# A nanobody against small ubiquitin-related modifier 2-A-like isoform X2 from Rhopalosiphum

The target, which may be one domain of the full protein: MAENNGNAPQCAIMVHVIDQDDYNHFHFKIKKDTPLKRLMISYCERTGSDMEKTEFRFDGTLIRDEDSASTMGIVDDDTIDVINVLDD

The starting nanobody, numbered sequentially rather than by an antibody scheme: QVQLVESGGGLVQAGGSLRLSCAASGNLNSLNIVGWYRQTPGSQRELVATIEGVFSGSAGNTNYVDSVKGRFTISGDNAKNTVYLQMSSLKPEDTAVYYCNLLDYVFGPDVALSYWGQGTQVTVSS

Here is the predicted structure of the unmutated complex.
Amino acid sequence: MAENNGNAPQCAIMVHVIDQDDYNHFHFKIKKDTPLKRLMISYCERTGSDMEKTEFRFDGTLIRDEDSASTMGIVDDDTIDVINVLDD
Amino acid sequence: QVQLVESGGGLVQAGGSLRLSCAASGNLNSLNIVGWYRQTPGSQRELVATIEGVFSGSAGNTNYVDSVKGRFTISGDNAKNTVYLQMSSLKPEDTAVYYCNLLDYVFGPDVALSYWGQGTQVTVSS
């Protein structure tokens, strides 16, 4: 599904972010070359989550600060999984 | 958590008017863009109009797809956290499910949380 982020460039994608523990489902609009660290920070700010206790994974692979949708092979409508570690 | 509640759809004769509403609830405290999209069966959702900054008090810049310019007006009521789409001179080709979308830029301008409403049907008969 193609989404327009008002004046957003054609390389923008919509990514699902799903919290496995909370069954919450968020949608993010990002450019393919945006560092995913910005998505992860935005998620944690919105949810009140501790960045150091939260892992983000695509197809089981941990997303690192320098990764982008382009480097990870993430395309429109793909899902990033959120895992809350040490949250017991 | 943001929720969007759409209303105002219905059946109307060609040449008529409808006003769609999109009420947002929840805590919005950043740059935002609200858009109306529409979709017919078998097609992708198509942008109709956007308005910037209604919920954060920023400038209310608007943008329209060419097919609706001069006929549709997007506006906001910041006090009610509500965005409107005033549709006039409606044509049968405007028949679609209309969706409200909110892009909430929580942490800077390059990443947005995206929220969608459930949609409201607009049917324009000849």

All structures and outcomes described here are computed predictions, and none is an experimental measurement.

## CDR3 along the target's strand

The first candidate has arginine in place of Ser114, a CDR3 residue that lies against the target's His27 and shares a backbone hydrogen bond with it. Taken on its own, the mutation is predicted to disfavor binding. No reliable pose emerges, so any explanation is tentative, but a long, positive side chain may be unwelcome near the target's Lys29.

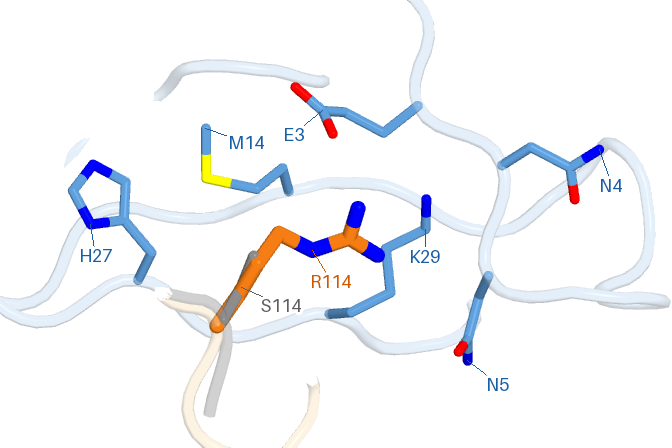
Arginine in place of Ser114, laid onto the earlier pose near the target's Met14, His27 and Lys29, with the old side chain gray, the new one orange and target residues blue. In every panel, a dashed line is a polar contact in that particular model; the text counts only contacts that most of the models share.

The next candidate puts glycine in place of Leu103, which rests against the target's Lys29. Compared with the working design, still the starting sequence, it produces looser predicted binding. The complex cannot be placed with confidence. Glycine probably removes a useful surface for the lysine's hydrocarbon stem and may also slacken the base of CDR3.

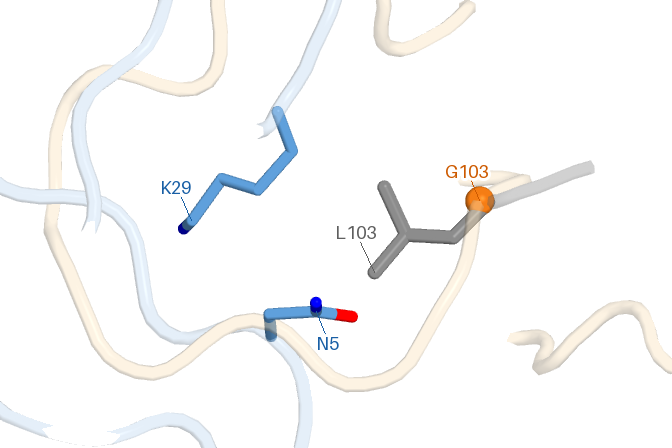
Glycine in place of Leu103, laid onto the earlier pose beside the target's Asn5 and Lys29.

Now glycine goes in place of Leu113, which nestles among the target's strand residues Phe26 and Phe28 and its helix residue Arg46. If tested, this candidate is expected to come out behind the working design. Its pose is uncertain, and the likely cost is leaving the aromatic rings without a nonpolar partner.

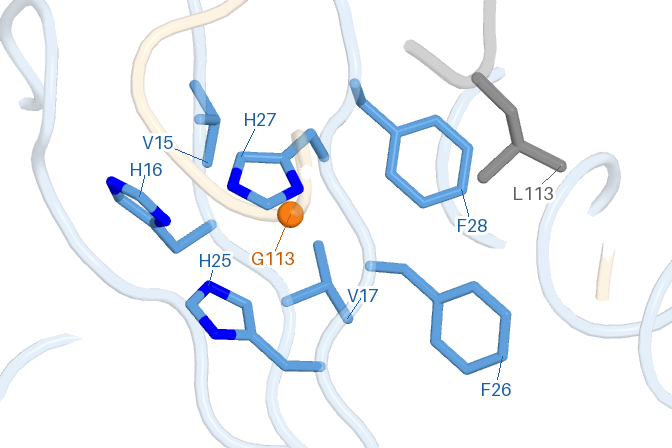
Glycine in place of Leu113, laid onto the earlier pose near the target's Phe26, His27 and Phe28.

Another candidate has aspartate in place of Val111, which sits between strand and helix, touching the target's Phe28, Ile30, Arg38 and Leu39. This mutation appears, in the prediction, to disfavor binding. No dependable pose is found. Burying a carboxylate in this largely nonpolar pocket would strip it of water, a price that the nearby arginine presumably cannot repay.

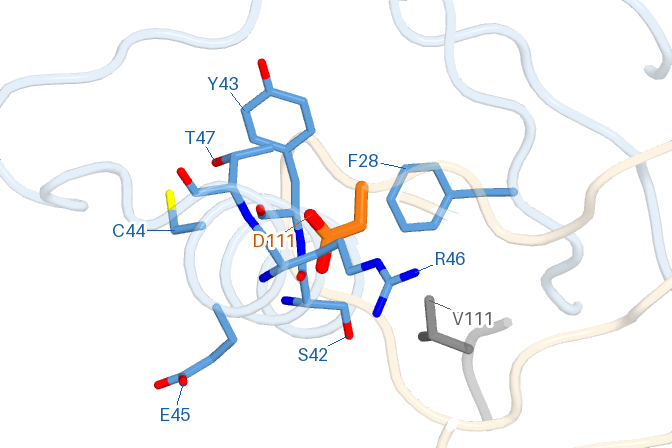
Aspartate in place of Val111, laid onto the earlier pose with the target's Phe28, Ser42 and Arg46.

Glycine in place of Ser114 removes the side chain that lies against the target's His27. Predicted binding is about equivalent to that of the working design, which stays unchanged. The backbone hydrogen bond to His27 survives, and the binder's Trp116 now touches that histidine. The serine side chain apparently contributes little that cannot be replaced.

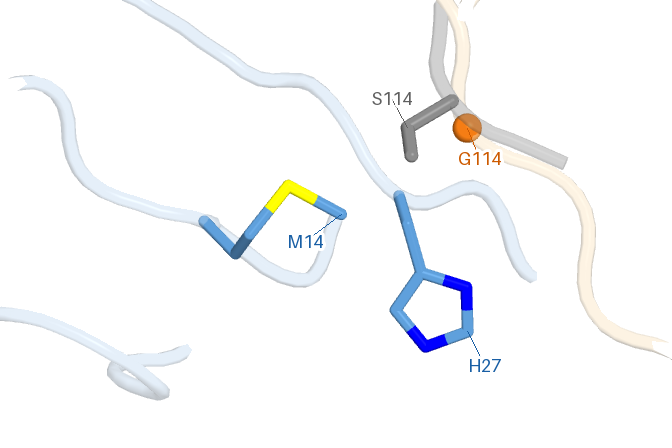
Glycine in place of Ser114, beside the target's Met14 and His27.

Isoleucine in place of Ser114 brings a branched, nonpolar side chain to the same site beside the target's His27. This candidate is predicted to come out far ahead, and it becomes the working design. Ile114 keeps the backbone bond and extends its packing from His27 to Phe28 and Lys29. Elsewhere, the binder's Ser30 gains a hydrogen bond to the target's Arg46, and Val106 meets its Glu45. Isoleucine branches at the beta carbon, which favors an extended backbone, so it probably both steadies the strand pairing and covers more surface.

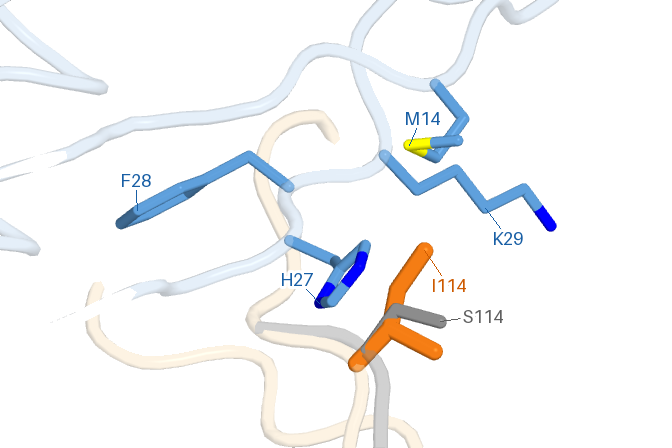
Isoleucine in place of Ser114, with the target's Met14, His27, Phe28 and Lys29.

## Where strand meets helix

Asparagine in place of Asp110 alters a CDR3 residue that touches the target's Thr34 and forms a salt bridge with its Arg38. By itself, the mutation is predicted to weaken binding. Asn110 only brushes Arg38, Thr34 and the stretch from Lys29 to Lys31. Because asparagine is close to aspartate in size and shape, the missing negative charge is the likeliest cause.

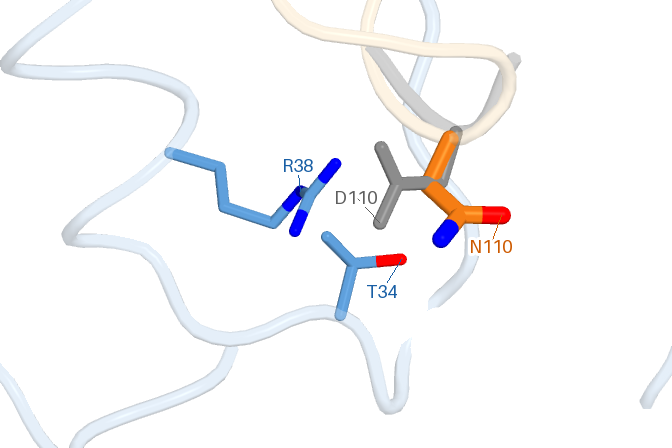
Asparagine in place of Asp110, near the target's Thr34 and Arg38.

Tyrosine in place of Leu113 sets an aromatic ring where leucine contacts the target's Phe26, Phe28 and Arg46. Against the working design, it produces much looser predicted binding. Tyr113 reaches the same partners, and the binder's Tyr115 gains a hydrogen bond to Arg46. However, Ser30 loses its bond to that arginine, and Val106 leaves both Glu45 and Arg46. The ring may be too bulky for the groove, displacing neighboring parts of the binder from the helix.

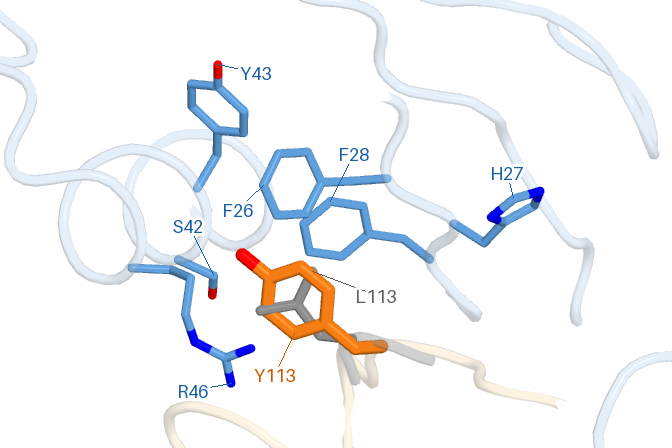
Tyrosine in place of Leu113, among the target's Phe26, Phe28, Ser42, Tyr43 and Arg46.

Isoleucine in place of Leu113 changes the branching, but not the size, of the side chain facing the target's Phe26, Phe28 and Arg46. The prediction puts this candidate ahead, and it becomes the working design, with isoleucine at both 113 and 114. Ile113 has the same partners as leucine. The binder's Phe107 trades a backbone hydrogen bond to Arg38 for packing against it, and leaves Ser42 and Glu45. These contacts do not clearly explain the gain, though a closer fit or a steadier extended backbone could.

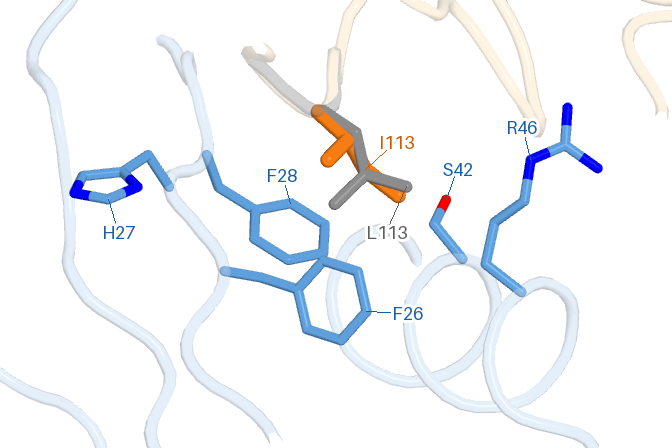
Isoleucine in place of Leu113, with the target's Phe26, Phe28, Ser42 and Arg46.

Asparagine in place of Asp104 neutralizes a CDR3 residue that forms a salt bridge with the target's Arg46. In isolation, the mutation is predicted to be roughly binding-neutral, and it is not kept. Asn104 hydrogen-bonds to Arg46 instead. The binder's Ile114 exchanges contact with Phe28 for Met14, while the links from Ser30 to Arg46 and from Val106 to Glu45 disappear. This salt bridge seems dispensable, in contrast to the one at Arg38.

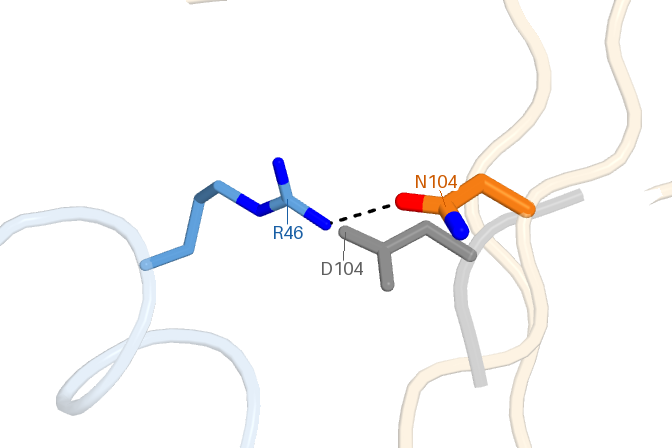
Asparagine in place of Asp104, beside the target's Arg46.

Arginine in place of Asp110 reverses the charge of the residue paired with the target's Arg38. It produces far looser predicted binding than the working design. No trustworthy pose remains, and repulsion between the arginines is the probable reason. Read together with the asparagine candidate, this suggests that losing the negative charge is costly and reversing it is costlier.

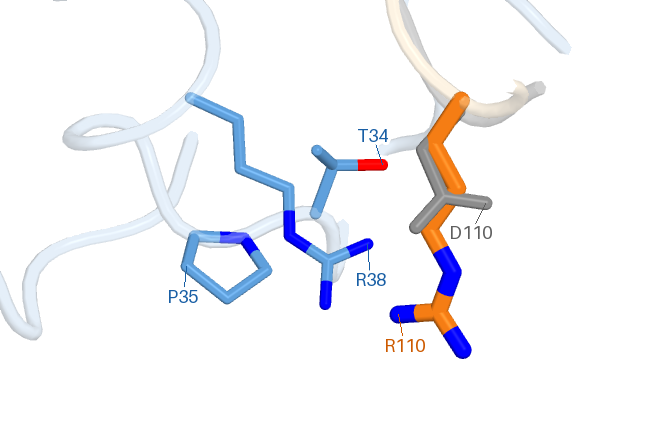
Arginine in place of Asp110, laid onto the earlier pose near the target's Thr34, Pro35 and Arg38.

Leucine in place of Ile114 reshapes the side chain that spans the target's His27, Phe28 and Lys29. In a test, this candidate is expected to fall behind the working design. Leu114 retains the backbone bond and the packing at His27 but no longer reaches Phe28 or Lys29. Nonpolar bulk alone seems insufficient here, and branching next to the backbone probably puts that bulk where the strand can use it.

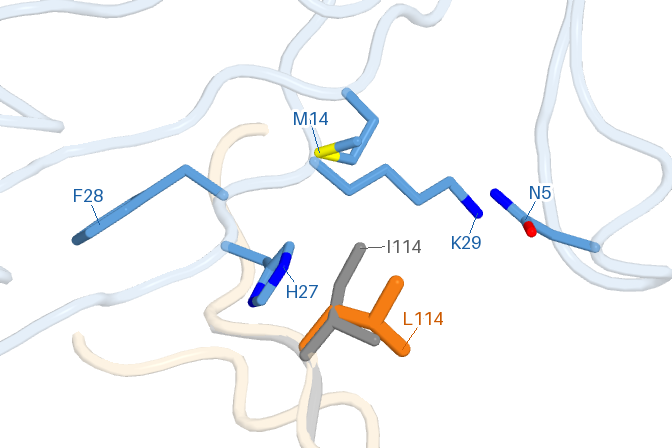
Leucine in place of Ile114, near the target's Met14, His27, Phe28 and Lys29.

## CDR1 and CDR3 around Arg46

Glycine goes in place of the binder's Leu28, a CDR1 residue that only grazes the target's Arg46. Considered alone, the mutation is predicted to disfavor binding. Gly28 makes no lasting target contact, Ser30 loses its bond to Arg46, and Val111 loses touch with Leu39. Phe107 shifts from Arg38 toward Ser42 and Glu45. Such scattered changes suggest that the leucine helps hold the binder's loops in position.

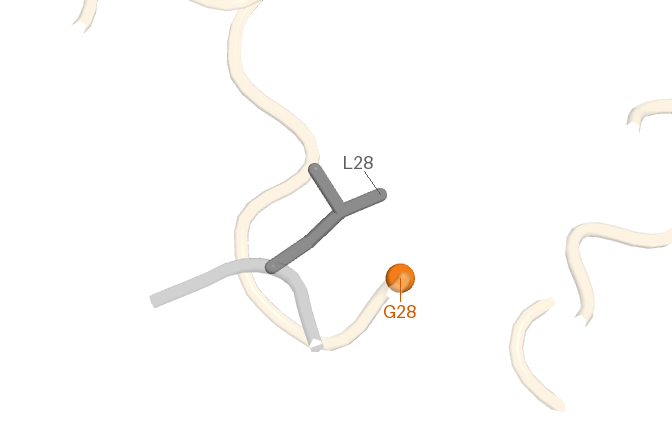
Glycine in place of Leu28, with the old binder laid onto the new pose and no target residue close enough to draw.

Leucine in place of the binder's Ser30 replaces a CDR1 residue that hydrogen-bonds to the target's Arg46. Relative to the working design, modelled binding is looser. Leu30 finds no stable contact with the target. Its side chain cannot form a hydrogen bond, so it probably gives up a polar interaction and gains no packing in return.

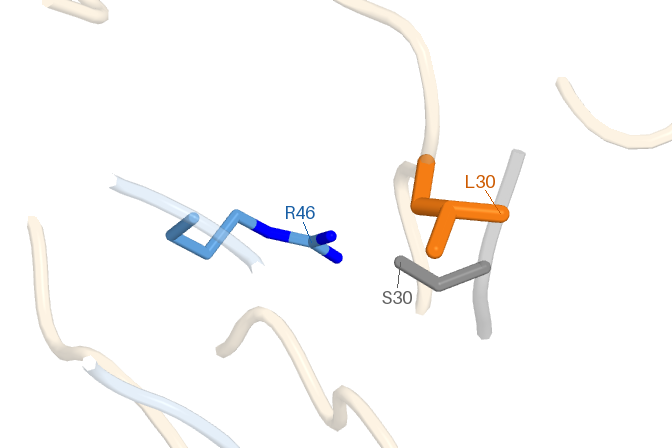
Leucine in place of Ser30, near the target's Arg46.

Threonine in place of Ile113 keeps beta branching but makes the side chain smaller and more polar where it meets the target's Phe26, Phe28 and Arg46. This candidate is predicted to finish far behind the working design. Thr113 touches only Phe26. The binder also loses the contacts of Gln1 with Phe26, Ser30 with Arg46 and Val106 with Glu45. Branching alone is apparently not enough, and the groove seems to need nonpolar volume of about isoleucine's size.

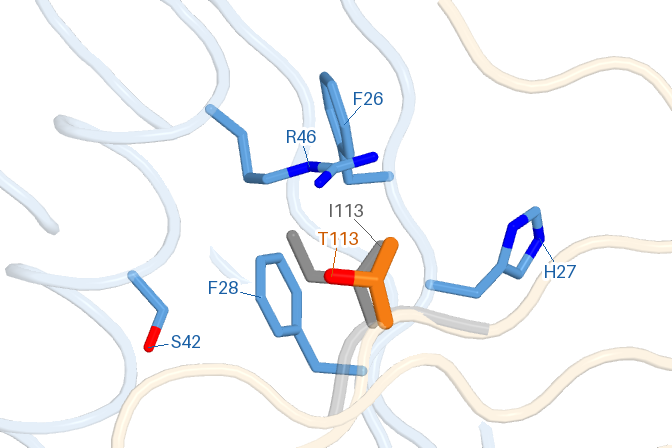
Threonine in place of Ile113, with the target's Phe26, Phe28, Ser42 and Arg46.

Glutamine in place of Asp104 substitutes a longer, neutral side chain for the one salt-bridged to the target's Arg46. On its own, the mutation is predicted to favor binding, and it joins both isoleucines in the working design. Gln104 hardly touches Arg46. Instead, the binder's Asn27 packs against that arginine and forms a backbone hydrogen bond with it, while Tyr115 adds a hydrogen bond. Ser30 loses its bond to Arg46, and Val106 leaves Ser42 and Glu45. Since asparagine gave no gain, removing the charge is unlikely to be the whole reason. The longer side chain may let the arginine settle among better partners.

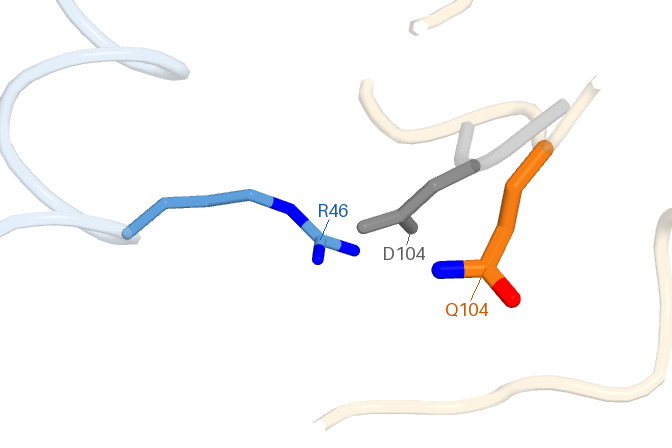
Glutamine in place of Asp104, beside the target's Arg46.

## CDR3 and the target's N-terminal segment

Valine goes in place of Tyr105, which hydrogen-bonds to the target's Asn5 in the starting complex but has no persistent target contact in the working design. The mutation produces looser predicted binding. Val105 just skims the target's Met1, and Val111 loses contact with Leu39. The direct contacts explain little, although the tyrosine may support the shape of CDR3.

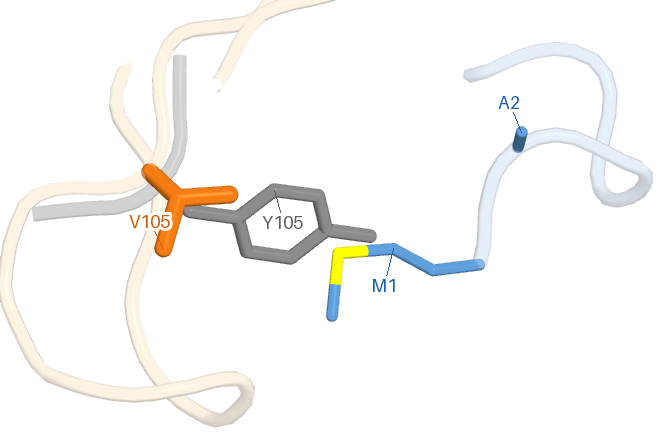
Valine in place of Tyr105, near the target's Met1 and Ala2.

Tryptophan in place of Ala112 enlarges a residue whose backbone hydrogen-bonds to the backbone of the target's Lys29. If tested, this candidate is expected to trail far behind the working design. Trp112 keeps that bond and adds packing against Pro9 and Lys29. However, the binder's Asn27 loses its hold on Arg46, and Val111 separates from Leu39. The large ring probably shifts the binder, gaining peripheral surface at the expense of more valuable contacts.

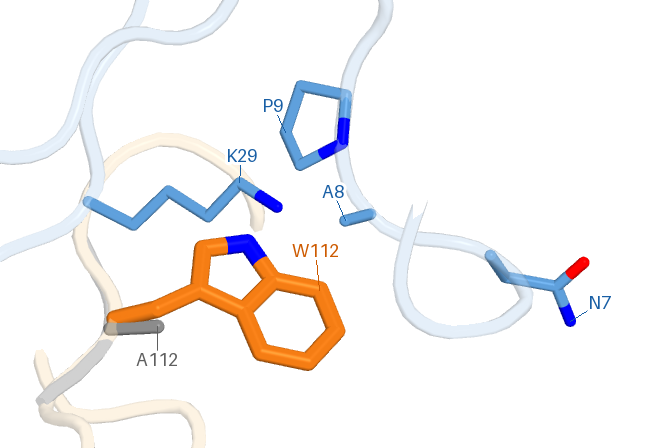
Tryptophan in place of Ala112, with the target's Asn7, Ala8, Pro9 and Lys29.

## The complex as a whole

The best design overall carries glutamine in place of Asp104, isoleucine in place of Leu113 and isoleucine in place of Ser114. It is predicted to bind far better than the starting nanobody, with a confidently modelled interface.

Its sequence: QVQLVESGGGLVQAGGSLRLSCAASGNLNSLNIVGWYRQTPGSQRELVATIEGVFSGSAGNTNYVDSVKGRFTISGDNAKNTVYLQMSSLKPEDTAVYYCNLLQYVFGPDVAIIYWGQGTQVTVSS

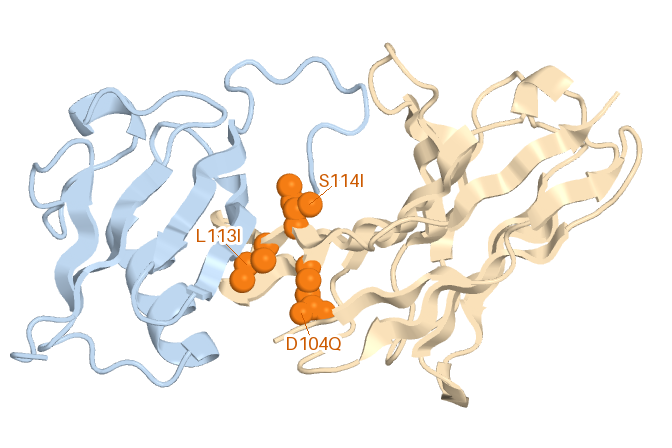
The whole final complex, with the target pale blue, the binder pale orange and the side chains that differ from the start as orange spheres.

## What the target wants from a binder

The predictions favor a CDR3 that pairs with the target's strand, through backbone bonds from Ala112 to Lys29 and from position 114 to His27, while filling the groove between strand and helix. Binder position 111 suits a nonpolar residue such as valine, against Phe28, Ile30 and Leu39. Position 113 prefers a mid-sized aliphatic side chain against Phe26 and Phe28. Isoleucine is the best residue tried both there and at 114, while alanine suits 112 far better than a bulky ring does.

On the helix, the predictions treat the arginines differently. The target's Arg38 favors a negative partner at binder position 110, with Phe107 packed alongside. Its Arg46 does well with neutral partners, namely Asn27, Val106, Ile113 and Tyr115, when glutamine occupies position 104. The binder's Leu103, Leu28, Ser30 and Tyr105 are each preferred to the one replacement tried, although only Leu103 among them keeps a firm target contact in the final model.

The predictions argue against a neutral amide or positive charge at 110, aspartate at 111, tryptophan at 112, and arginine or leucine at 114. At 113, they argue against residues that are too small, too polar or too bulky for the groove.